Swaps in a minibinder against an Acidiphilium low-complexity protein

The target was a low-complexity protein from Acidiphilium, possibly just one domain of it.

Target sequence: MDDRDQTESVIAIHRNAHNLRGARLHQVDFSRAIGRKSVVTRAVFNDCNFDFAELADARLPGCDLARCRFREADLGGVDFTDADLSGGDFTEAITTGMALAGADVRGGDLGALNLLALASFARLKITQSQGDGLLQALRIDLHPDPAG

Starting minibinder: SEEEVGFVEFLLSAALNKLKYAEKKEFTDNTRNSVKILIQVLIDSIKELEEDEEVDKEELEEMKEELEEIIKMFEKLDKKKKKKKKK

The two are predicted to dock like this:
């Protein structure tokens, strides 16, 4: 047995007959891609670059977009319901109107994400430090808990 | 199958856009590698759609024609890039 079993295990997870096509999009450059109102569900895009992409009103529910970069992308109105956006980078992206219910954004840079401008955010997964940033974006002053 | 068609349509659009941008600017190694991946995924995905009786045949032929255009554009740019490396 050689050491290939580790990489074969990752590929085997993506051999589902309906999703095999999406499992191979690792480190793909989608910068400046145009996909407004596109419908792509439960696809896999890991470590991909979507900088400057024009994805307004796209529907990407259930997509695995872990560690994707969206710098300066237009994500206005995108449906990311139940998507894995962990480790992502939304610096300077347009994020108004996004649906983030059930999405995971932990470990990422949320840019100027504004909860009041989202279409949905029930069950959105964030870290505590991201929560602090989101409240600061709403101009809510955070103070430490009293000692003890 | 609707999810597979939407996925294929998005990849076709992304590949074409990257190649059109490369024609006007620069065909970088990163773009070349990314489009290679997209083409391979598209070939595999369209083959699977051919076996799906629920997929509209006319729509499938349009996808094949778009993929052929993308491959031709890629090969043209790739040959140009290889000639530059030999200098």
């Amino acid at each position: 047995m050689d050491d290939r079993d580790q990489t074969e295990s990752v590929i085997a997870i993506h051999r589902n007959a309906h999703n095999l096509r999406g499992a191979r999009l690792h480190q793909v450059d989608f910068s400046r891609a145009i996909g407004r109102k596109s419908v792509v569900t439960r696809a896999v895009f890991n470590d991909c670059n979507f900088d400057f992409a024009e994805l307004a009103d796209a529907r990407l529910p259930g997509c695995d977009l872990a560690r994707c970069r969206f710098r300066e992308a237009d994500l206005g109105g995108v449906d990311f319901t139940d998507a894995d956006l962990s480790g992502g980078d939304f610096t300077e992206a347009i994020t108004t109107g996004m649906a983030l219910a059930g999405a995971d954004v932990r470990g990422g840079d949320l840019g100027a994400l504004n909860l009041l401008a989202l279409a949905s955010f029930a069950r959105l997964k964030i870290t505590q430090s991201q929560g602090d940033g989101l409240l600061q974006a709403l101009r809510i002053d955070l103070h430490p808990d009293p000692a003890g | 199958s609707e999810e597979e068609v939407g996925f294929v349509e998005f990849l076709l659009s992304a590949a074409l856009n990257k190649l059109k941008y490369a024609e006007k600017k620069e065909f970088t190694d990163n773009t070349r590698n990314s489009v290679k991946i997209l083409i391979q995924v598209l070939i595999d995905s369209i083959k699977e759609l051919e076996e799906d009786e629920e997929v509209d045949k006319e729509e499938l032929e349009e996808m094949k024609e778009e993929l052929e255009e993308i491959i031709k554009m890629f090969e043209k740019l790739d040959k140009k890039k290889k000639k530059k490396k030999k200098k």

All structures were predicted, and every effect on binding was judged from those models rather than measured.

1. The starting sequence served as the first working design, and received p.Ile37Phe and p.Glu48Phe, both in helix 2. Ile37 had rested on target Val28, while Glu48 only grazed target Leu20 and Arg21. The predicted effect was strongly negative, and both swaps were dropped. Phe37 reached target Leu25 and Val28, and Phe48 lay against Asn19 and Leu20, but the binder shifted and its Leu38 lost Val28. The added bulk may have disturbed the fit, though neither ring could be blamed individually.

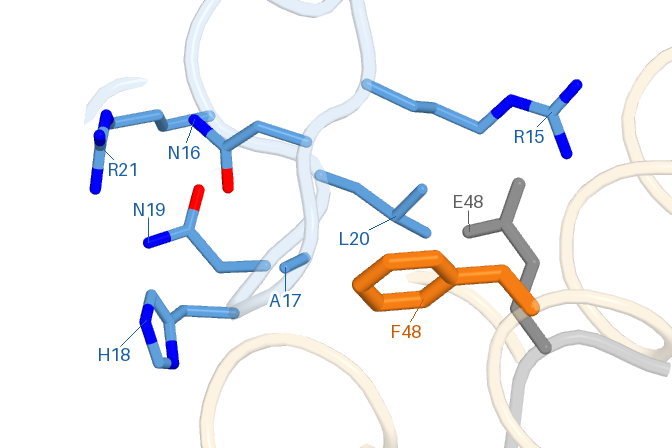
The p.Glu48Phe swap near target Asn19, Leu20 and Arg21, with the old side chain gray, the new one orange and target residues blue. Throughout, dashed lines are the polar contacts of just the one model drawn; the text goes by what most predictions agree on, which may be fewer bonds.

2. In helix 1, p.Phe7Trp enlarged a ring that had packed against target Leu25 and Ala43. This variant scored below the working design. Trp7 added target Val40 and Phe45, but the binder moved, and its Glu3 lost a hydrogen bond to target Thr41 and a salt bridge to Arg42. The indole probably needed more room than the original arrangement offered.

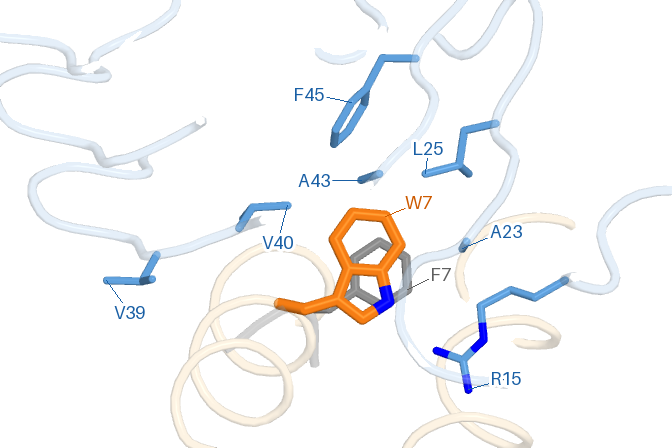
The p.Phe7Trp swap among target Leu25, Val40, Ala43 and Phe45.

3. This variant paired p.Glu4Leu in helix 1 with p.Val41Ser in helix 2. Glu4 had formed a salt bridge with target Arg21, and Val41 had brushed target Leu25. The pair was predicted to improve binding and entered the working design. Leu4 had no stable partner, Ser41 only skimmed target Ala23 and Leu25, and binder Glu3 lost its hydrogen bond to Thr41 as the pose changed. These contacts did not explain the gain, although the Arg21 salt bridge was evidently dispensable.

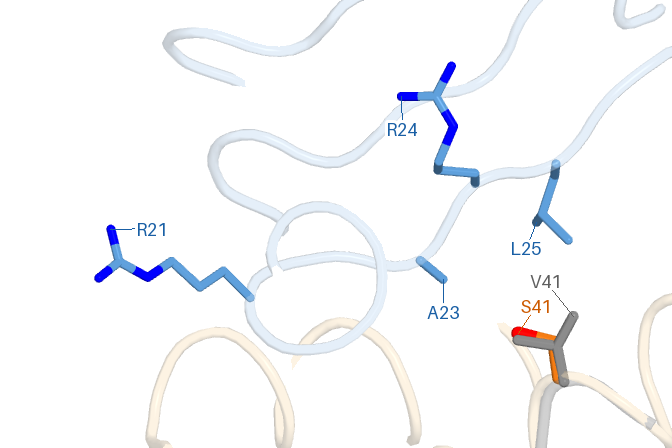
The p.Val41Ser swap beside target Ala23 and Leu25.

4. Helix 1 took p.Glu3Ser, p.Asn17Gln and p.Lys18Arg together. Glu3 had contacted target Thr41 and paired with Arg42, Asn17 now only grazed target Arg32, Ala33 and Ile34, and Lys18 had a salt bridge to target Asp29 and a hydrogen bond to Ser31. By the model, the variant was less likely to bind. Ser3 hydrogen-bonded to Thr41, Gln17 stayed marginal, and Arg18 held both of the lysine's partners. However, the Arg42 salt bridge disappeared, and in the shifted pose binder Phe10 left target Val40 and Phe45 while gaining Ala33. Those losses may have outweighed the new polar contacts.

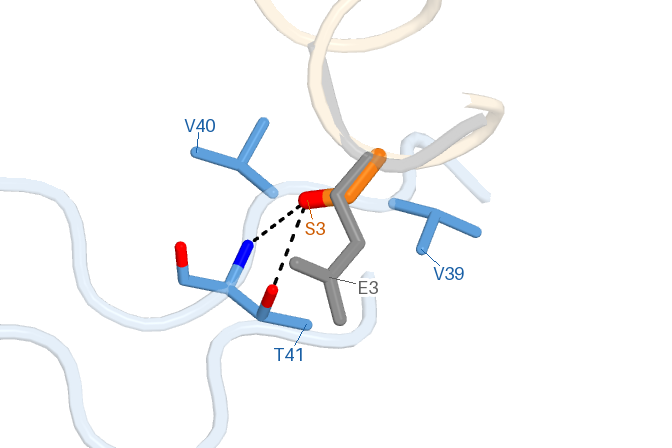
The p.Glu3Ser swap near target Val40 and Thr41, with the old binder laid onto the new pose.

5. The swap p.Ser13Glu replaced a helix 1 serine that had hydrogen-bonded to the backbone of target Ile34. The predicted effect was about neutral, so the serine stayed. Glu13 made only glancing contact with Ile34. The binder resettled, with its Lys18 gaining a bond to the target Ser31 backbone and its Glu3 leaving Thr41. The serine's bond therefore seemed either minor or replaceable.

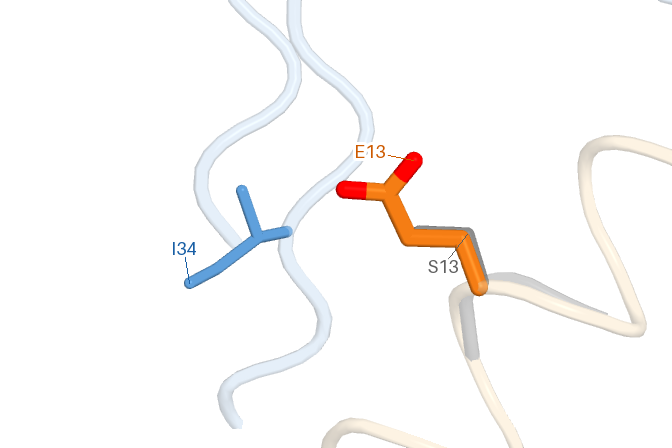
The p.Ser13Glu swap next to target Ile34, with the old binder laid onto the new pose.

6. Next came p.Glu3Ala, p.Ser41Arg and p.Glu48Val. Glu3 had engaged target Thr41 and Arg42, Ser41 had skimmed target Ala23 and Leu25, and Glu48 had no regular partner. The variant scored far below the working design. Ala3 retained only faint contacts and Val48 found none, while Arg41 packed against target Leu25 and hydrogen-bonded to the Arg24 backbone. The pose also changed. Losing the Arg42 salt bridge or crowding position 41 could each have contributed.

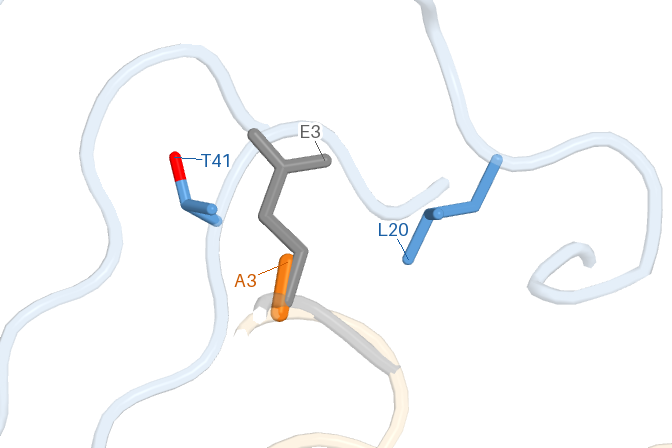
The p.Glu3Ala swap near target Leu20 and Thr41, with the old binder laid onto the new pose.

7. On its own, p.Phe7Val shortened a side chain that by now touched target Ala23, Leu25, Val40, Ala43 and Phe45. It was predicted to impair binding severely. Val7 reached only Val40. Valine is hydrophobic too, but it was probably too short to cover this patch. Together with the tryptophan variant, this suggested that phenylalanine was close to the best size.

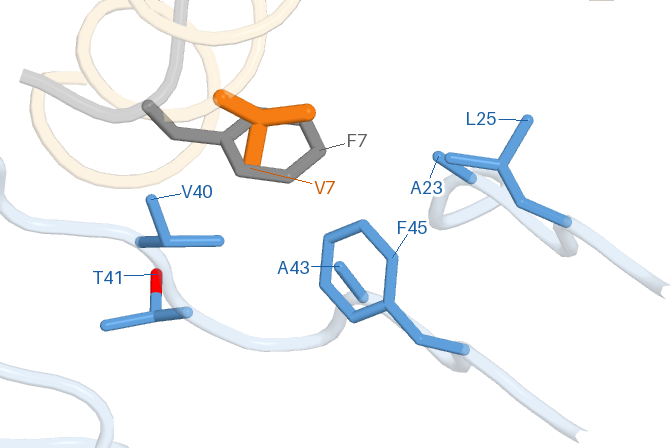
The p.Phe7Val swap among target Ala23, Leu25, Val40, Ala43 and Phe45.

8. With p.Leu11Tyr, an aromatic ring replaced the helix 1 leucine that sat against target Leu25 and Phe30. The model made this variant much less likely to bind. It could not place the binder reliably, so no new contacts could be read. A rigid ring with a polar hydroxyl plausibly fitted poorly in a nonpolar space that had suited leucine.

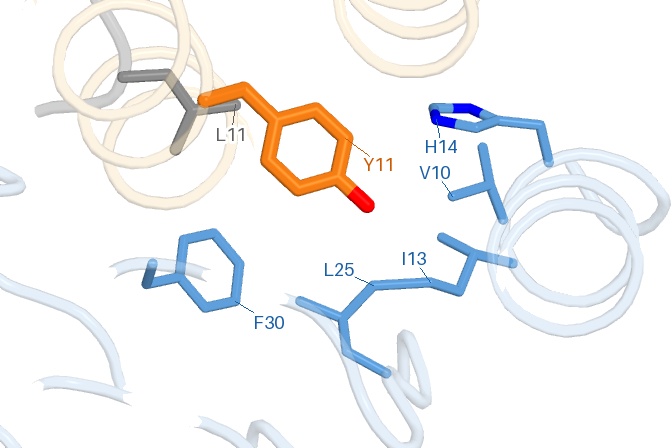
The p.Leu11Tyr swap, shown with target residues including Leu25 and Phe30.

9. This variant combined p.Phe7Val, p.Ser34Arg and p.Glu48Phe. Phe7 had covered the target patch around Leu25 and Phe45, Ser34 in helix 2 had packed against target Asp29 and bonded to its backbone, and Glu48 lacked a stable contact. The predicted effect was heavily negative, with no dependable docking arrangement. Val7 had already been very costly alone, so little could be learned about the other swaps.

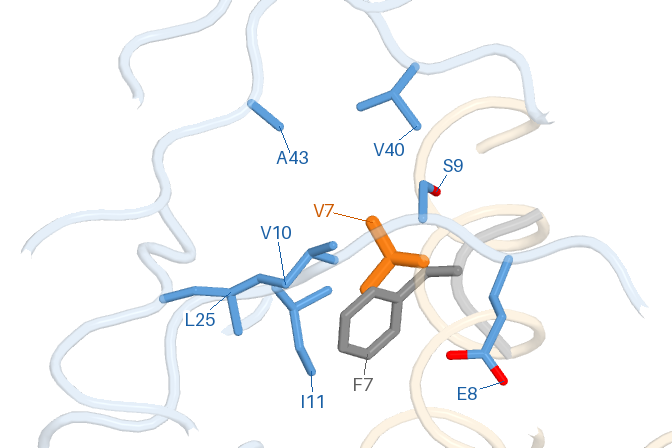
The p.Phe7Val swap, shown with target residues including Leu25, Val40 and Ala43.

10. The swaps p.Phe7Asn and p.Asn30His changed the same phenylalanine and a helix 2 asparagine that had touched and hydrogen-bonded to target Asp29. Together they scored well below the working design, and the binder's placement was uncertain. Small, polar asparagine was probably a poor match for the hydrophobic patch at position 7, but the histidine's share remained unknown.

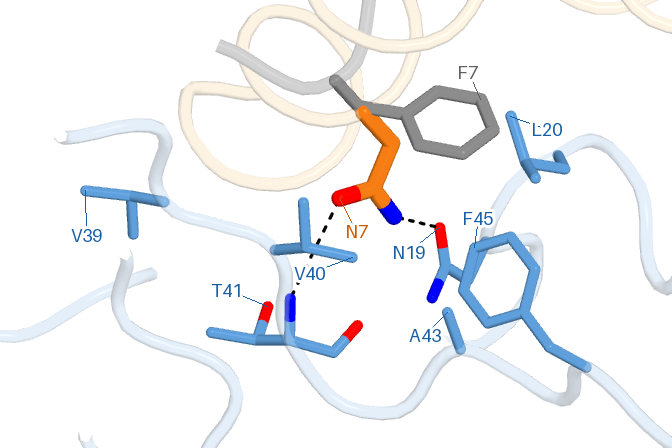
The p.Phe7Asn swap, shown with target residues including Val40, Ala43 and Phe45.

11. Here p.Phe27Met in a binder loop joined p.Ile37Thr and p.Gln40Glu in helix 2. Of the old residues, only Ile37 had a consistent partner, target Val28. The set was predicted to impair binding greatly. Thr37 still met Val28, and neither Met27 nor Glu40 engaged the target. As the binder moved, its Phe7 lost target Ala23 and its Ser34 stopped packing against Asp29. A smaller, more polar residue on Val28 was one possible cause among the swaps.

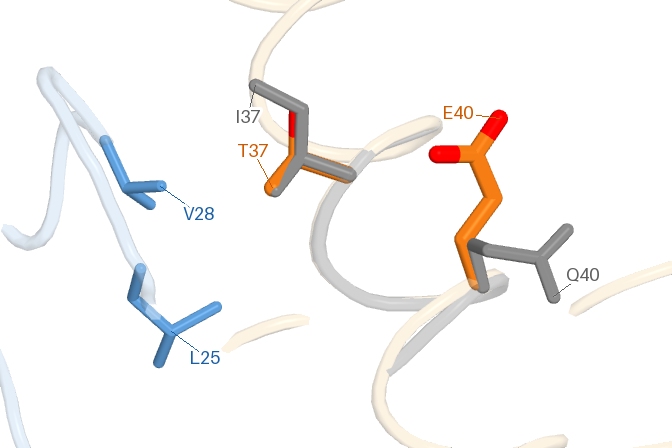
The p.Ile37Thr and p.Gln40Glu swaps, shown with target Leu25 and Val28 and the old binder laid onto the new pose.

12. Alone, p.Ile37Arg put a long, charged side chain where isoleucine had packed against target Val28. By the model, the binder became far less likely to bind. Arg37 kept Val28 and added hydrogen bonds to the backbone of target His26 and Gln27. These perhaps failed to repay the cost of restraining a flexible, charged group where a compact hydrophobic one had sat.

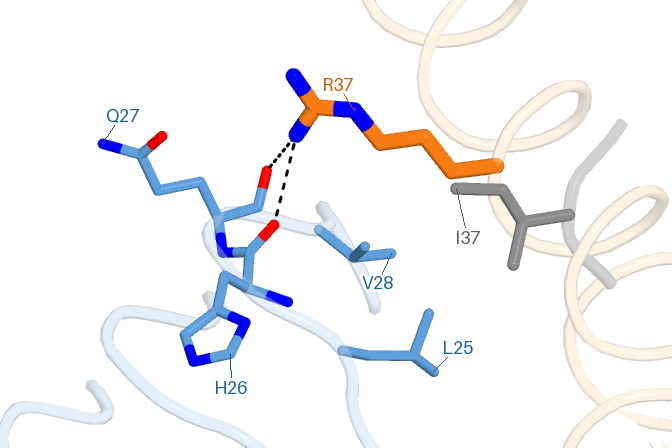
The p.Ile37Arg swap beside target His26, Gln27 and Val28.

13. In helix 1, p.Asn17Ser trimmed a residue that had only brushed target Arg32, Ala33 and Ile34. The predicted effect was positive, and the swap was carried into the working design. Ser17 packed against Ile34 and hydrogen-bonded to its backbone. Binder Phe10 also gained target Ser38, and binder Lys18 gained bonds to the backbone of target Asp29 and Ser31. The shorter side chain likely let the helix sit more snugly against this loop.

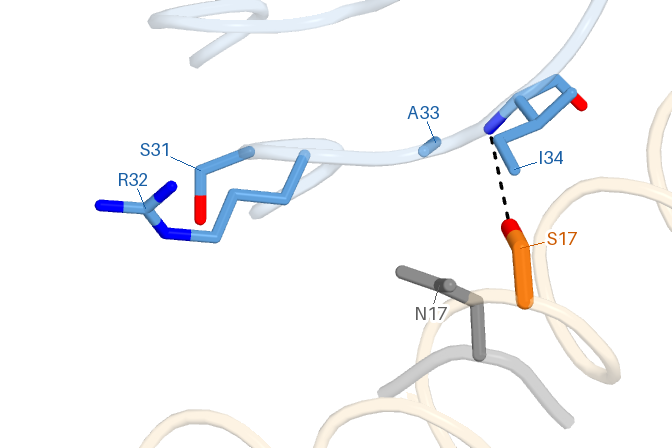
The p.Asn17Ser swap next to target Arg32, Ala33 and Ile34.

14. Helix 2 received p.Leu38Gln and p.Glu48Ala. Leu38 had packed against target Val28 and Phe30, whereas Glu48 had just grazed target Gly22. The variant scored far below the working design. Gln38 traded its hydrophobic contacts for a bond to the target Asp29 backbone, and Ala48 had no stable partner. The pose changed, taking binder Phe10 off target Phe50 and Leu55. Losing the leucine was the likelier cause, though it was not tested alone.

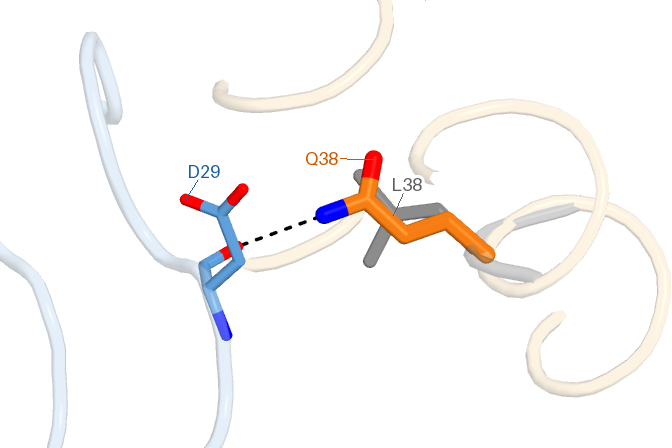
The p.Leu38Gln swap near target Asp29, with the old binder laid onto the new pose.

15. The single swap p.Ser34Asp replaced the serine that lay against target Asp29 and hydrogen-bonded to its backbone. The predicted effect was sharply negative, and no trustworthy pose emerged. Aspartate would have removed the hydroxyl donor and brought a negative charge close to another, either of which could have upset this contact.

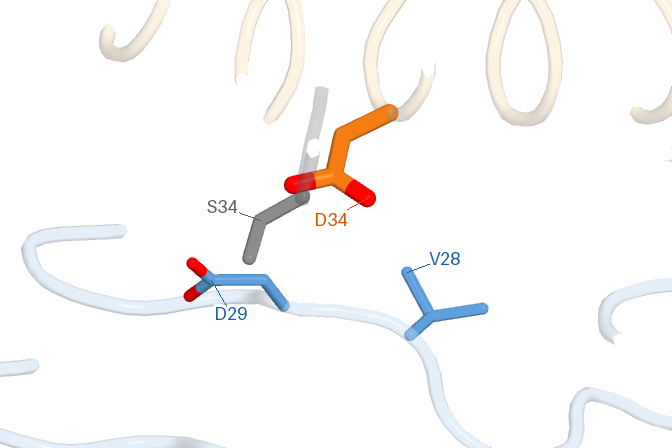
The p.Ser34Asp swap, shown with target Val28 and Asp29.

16. This variant joined p.Lys18Ile in helix 1 with p.Asp44Ala and p.Ser45Asn in helix 2. Lys18 had a salt bridge to target Asp29 and hydrogen bonds to Asp29 and Ser31, Asp44 had no regular partner, and Ser45 bonded to the target Gly22 backbone. The set was predicted to improve binding and was kept. Ile18 packed against target Phe30 and Ala33, and Ala44 against Ala17 and Arg21. Asn45 touched target Arg21 and Gly22 and bonded to the backbone of Leu20 and Gly22. Binder Ile39 and Gln40 also gained target Ile13, with Gln40 reaching Leu20, although binder Phe10 lost Phe50. The broader packing probably outweighed the lysine's polar bonds, but no one swap could be credited.

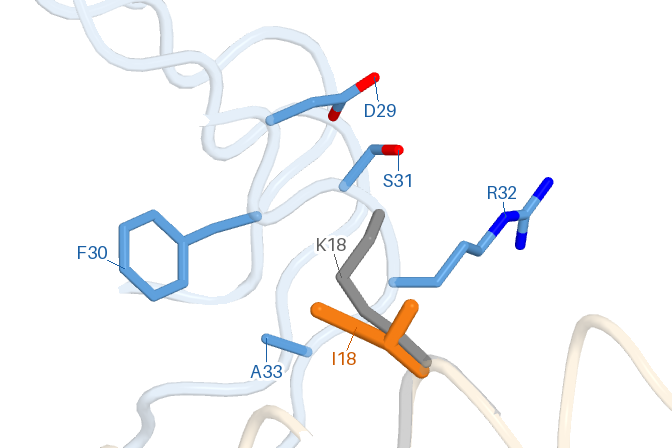
The p.Lys18Ile swap near target Asp29, Phe30, Ser31 and Ala33, with the old binder laid onto the new pose.

The best design overall was variant 16, carrying p.Glu4Leu, p.Asn17Ser, p.Lys18Ile, p.Val41Ser, p.Asp44Ala and p.Ser45Asn. It scored far above the starting design and had a confidently modelled interface.

Final sequence: SEELVGFVEFLLSAALSILKYAEKKEFTDNTRNSVKILIQSLIANIKELEEDEEVDKEELEEMKEELEEIIKMFEKLDKKKKKKKKK

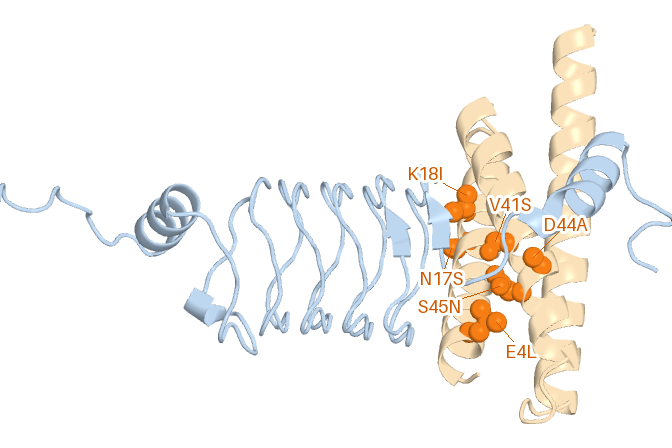
The whole final complex, with the target pale blue, the binder pale orange and side chains that differ from the start as orange spheres.

The predictions favored a closely fitted hydrophobic center. Binder Phe7 covered target Ala23, Leu25, Val40, Ala43 and Phe45, and Leu11 met target Leu25 and Phe30. Binder Ile37 and Leu38 shared target Val28, with Leu38 also on Phe30. Binder Phe10 and Ala14 completed the cover over Phe30, though neither was varied.

Around that center, they favored small polar residues that could bond to the target backbone: binder Ser17 at Ile34 and Ser34 at Asp29. Binder Ser13 was more forgiving. Ile18, Ala44 and Asn45 were favored as a group, in a design where helix 2 also lay along target Ile13, Ala17 and Leu20 to Gly22. The salt bridges from binder positions 4 and 18 could be given up, while the one from Glu3 to target Arg42 was absent in several poorer variants and looked worth keeping.

The models argued against shrinking or enlarging binder Phe7, putting tyrosine at 11, placing aspartate at 34 opposite target Asp29, and putting arginine at 37. Less directly, they disfavored glutamine at 38. In these predictions, new hydrogen bonds did not rescue variants that disturbed the hydrophobic fit.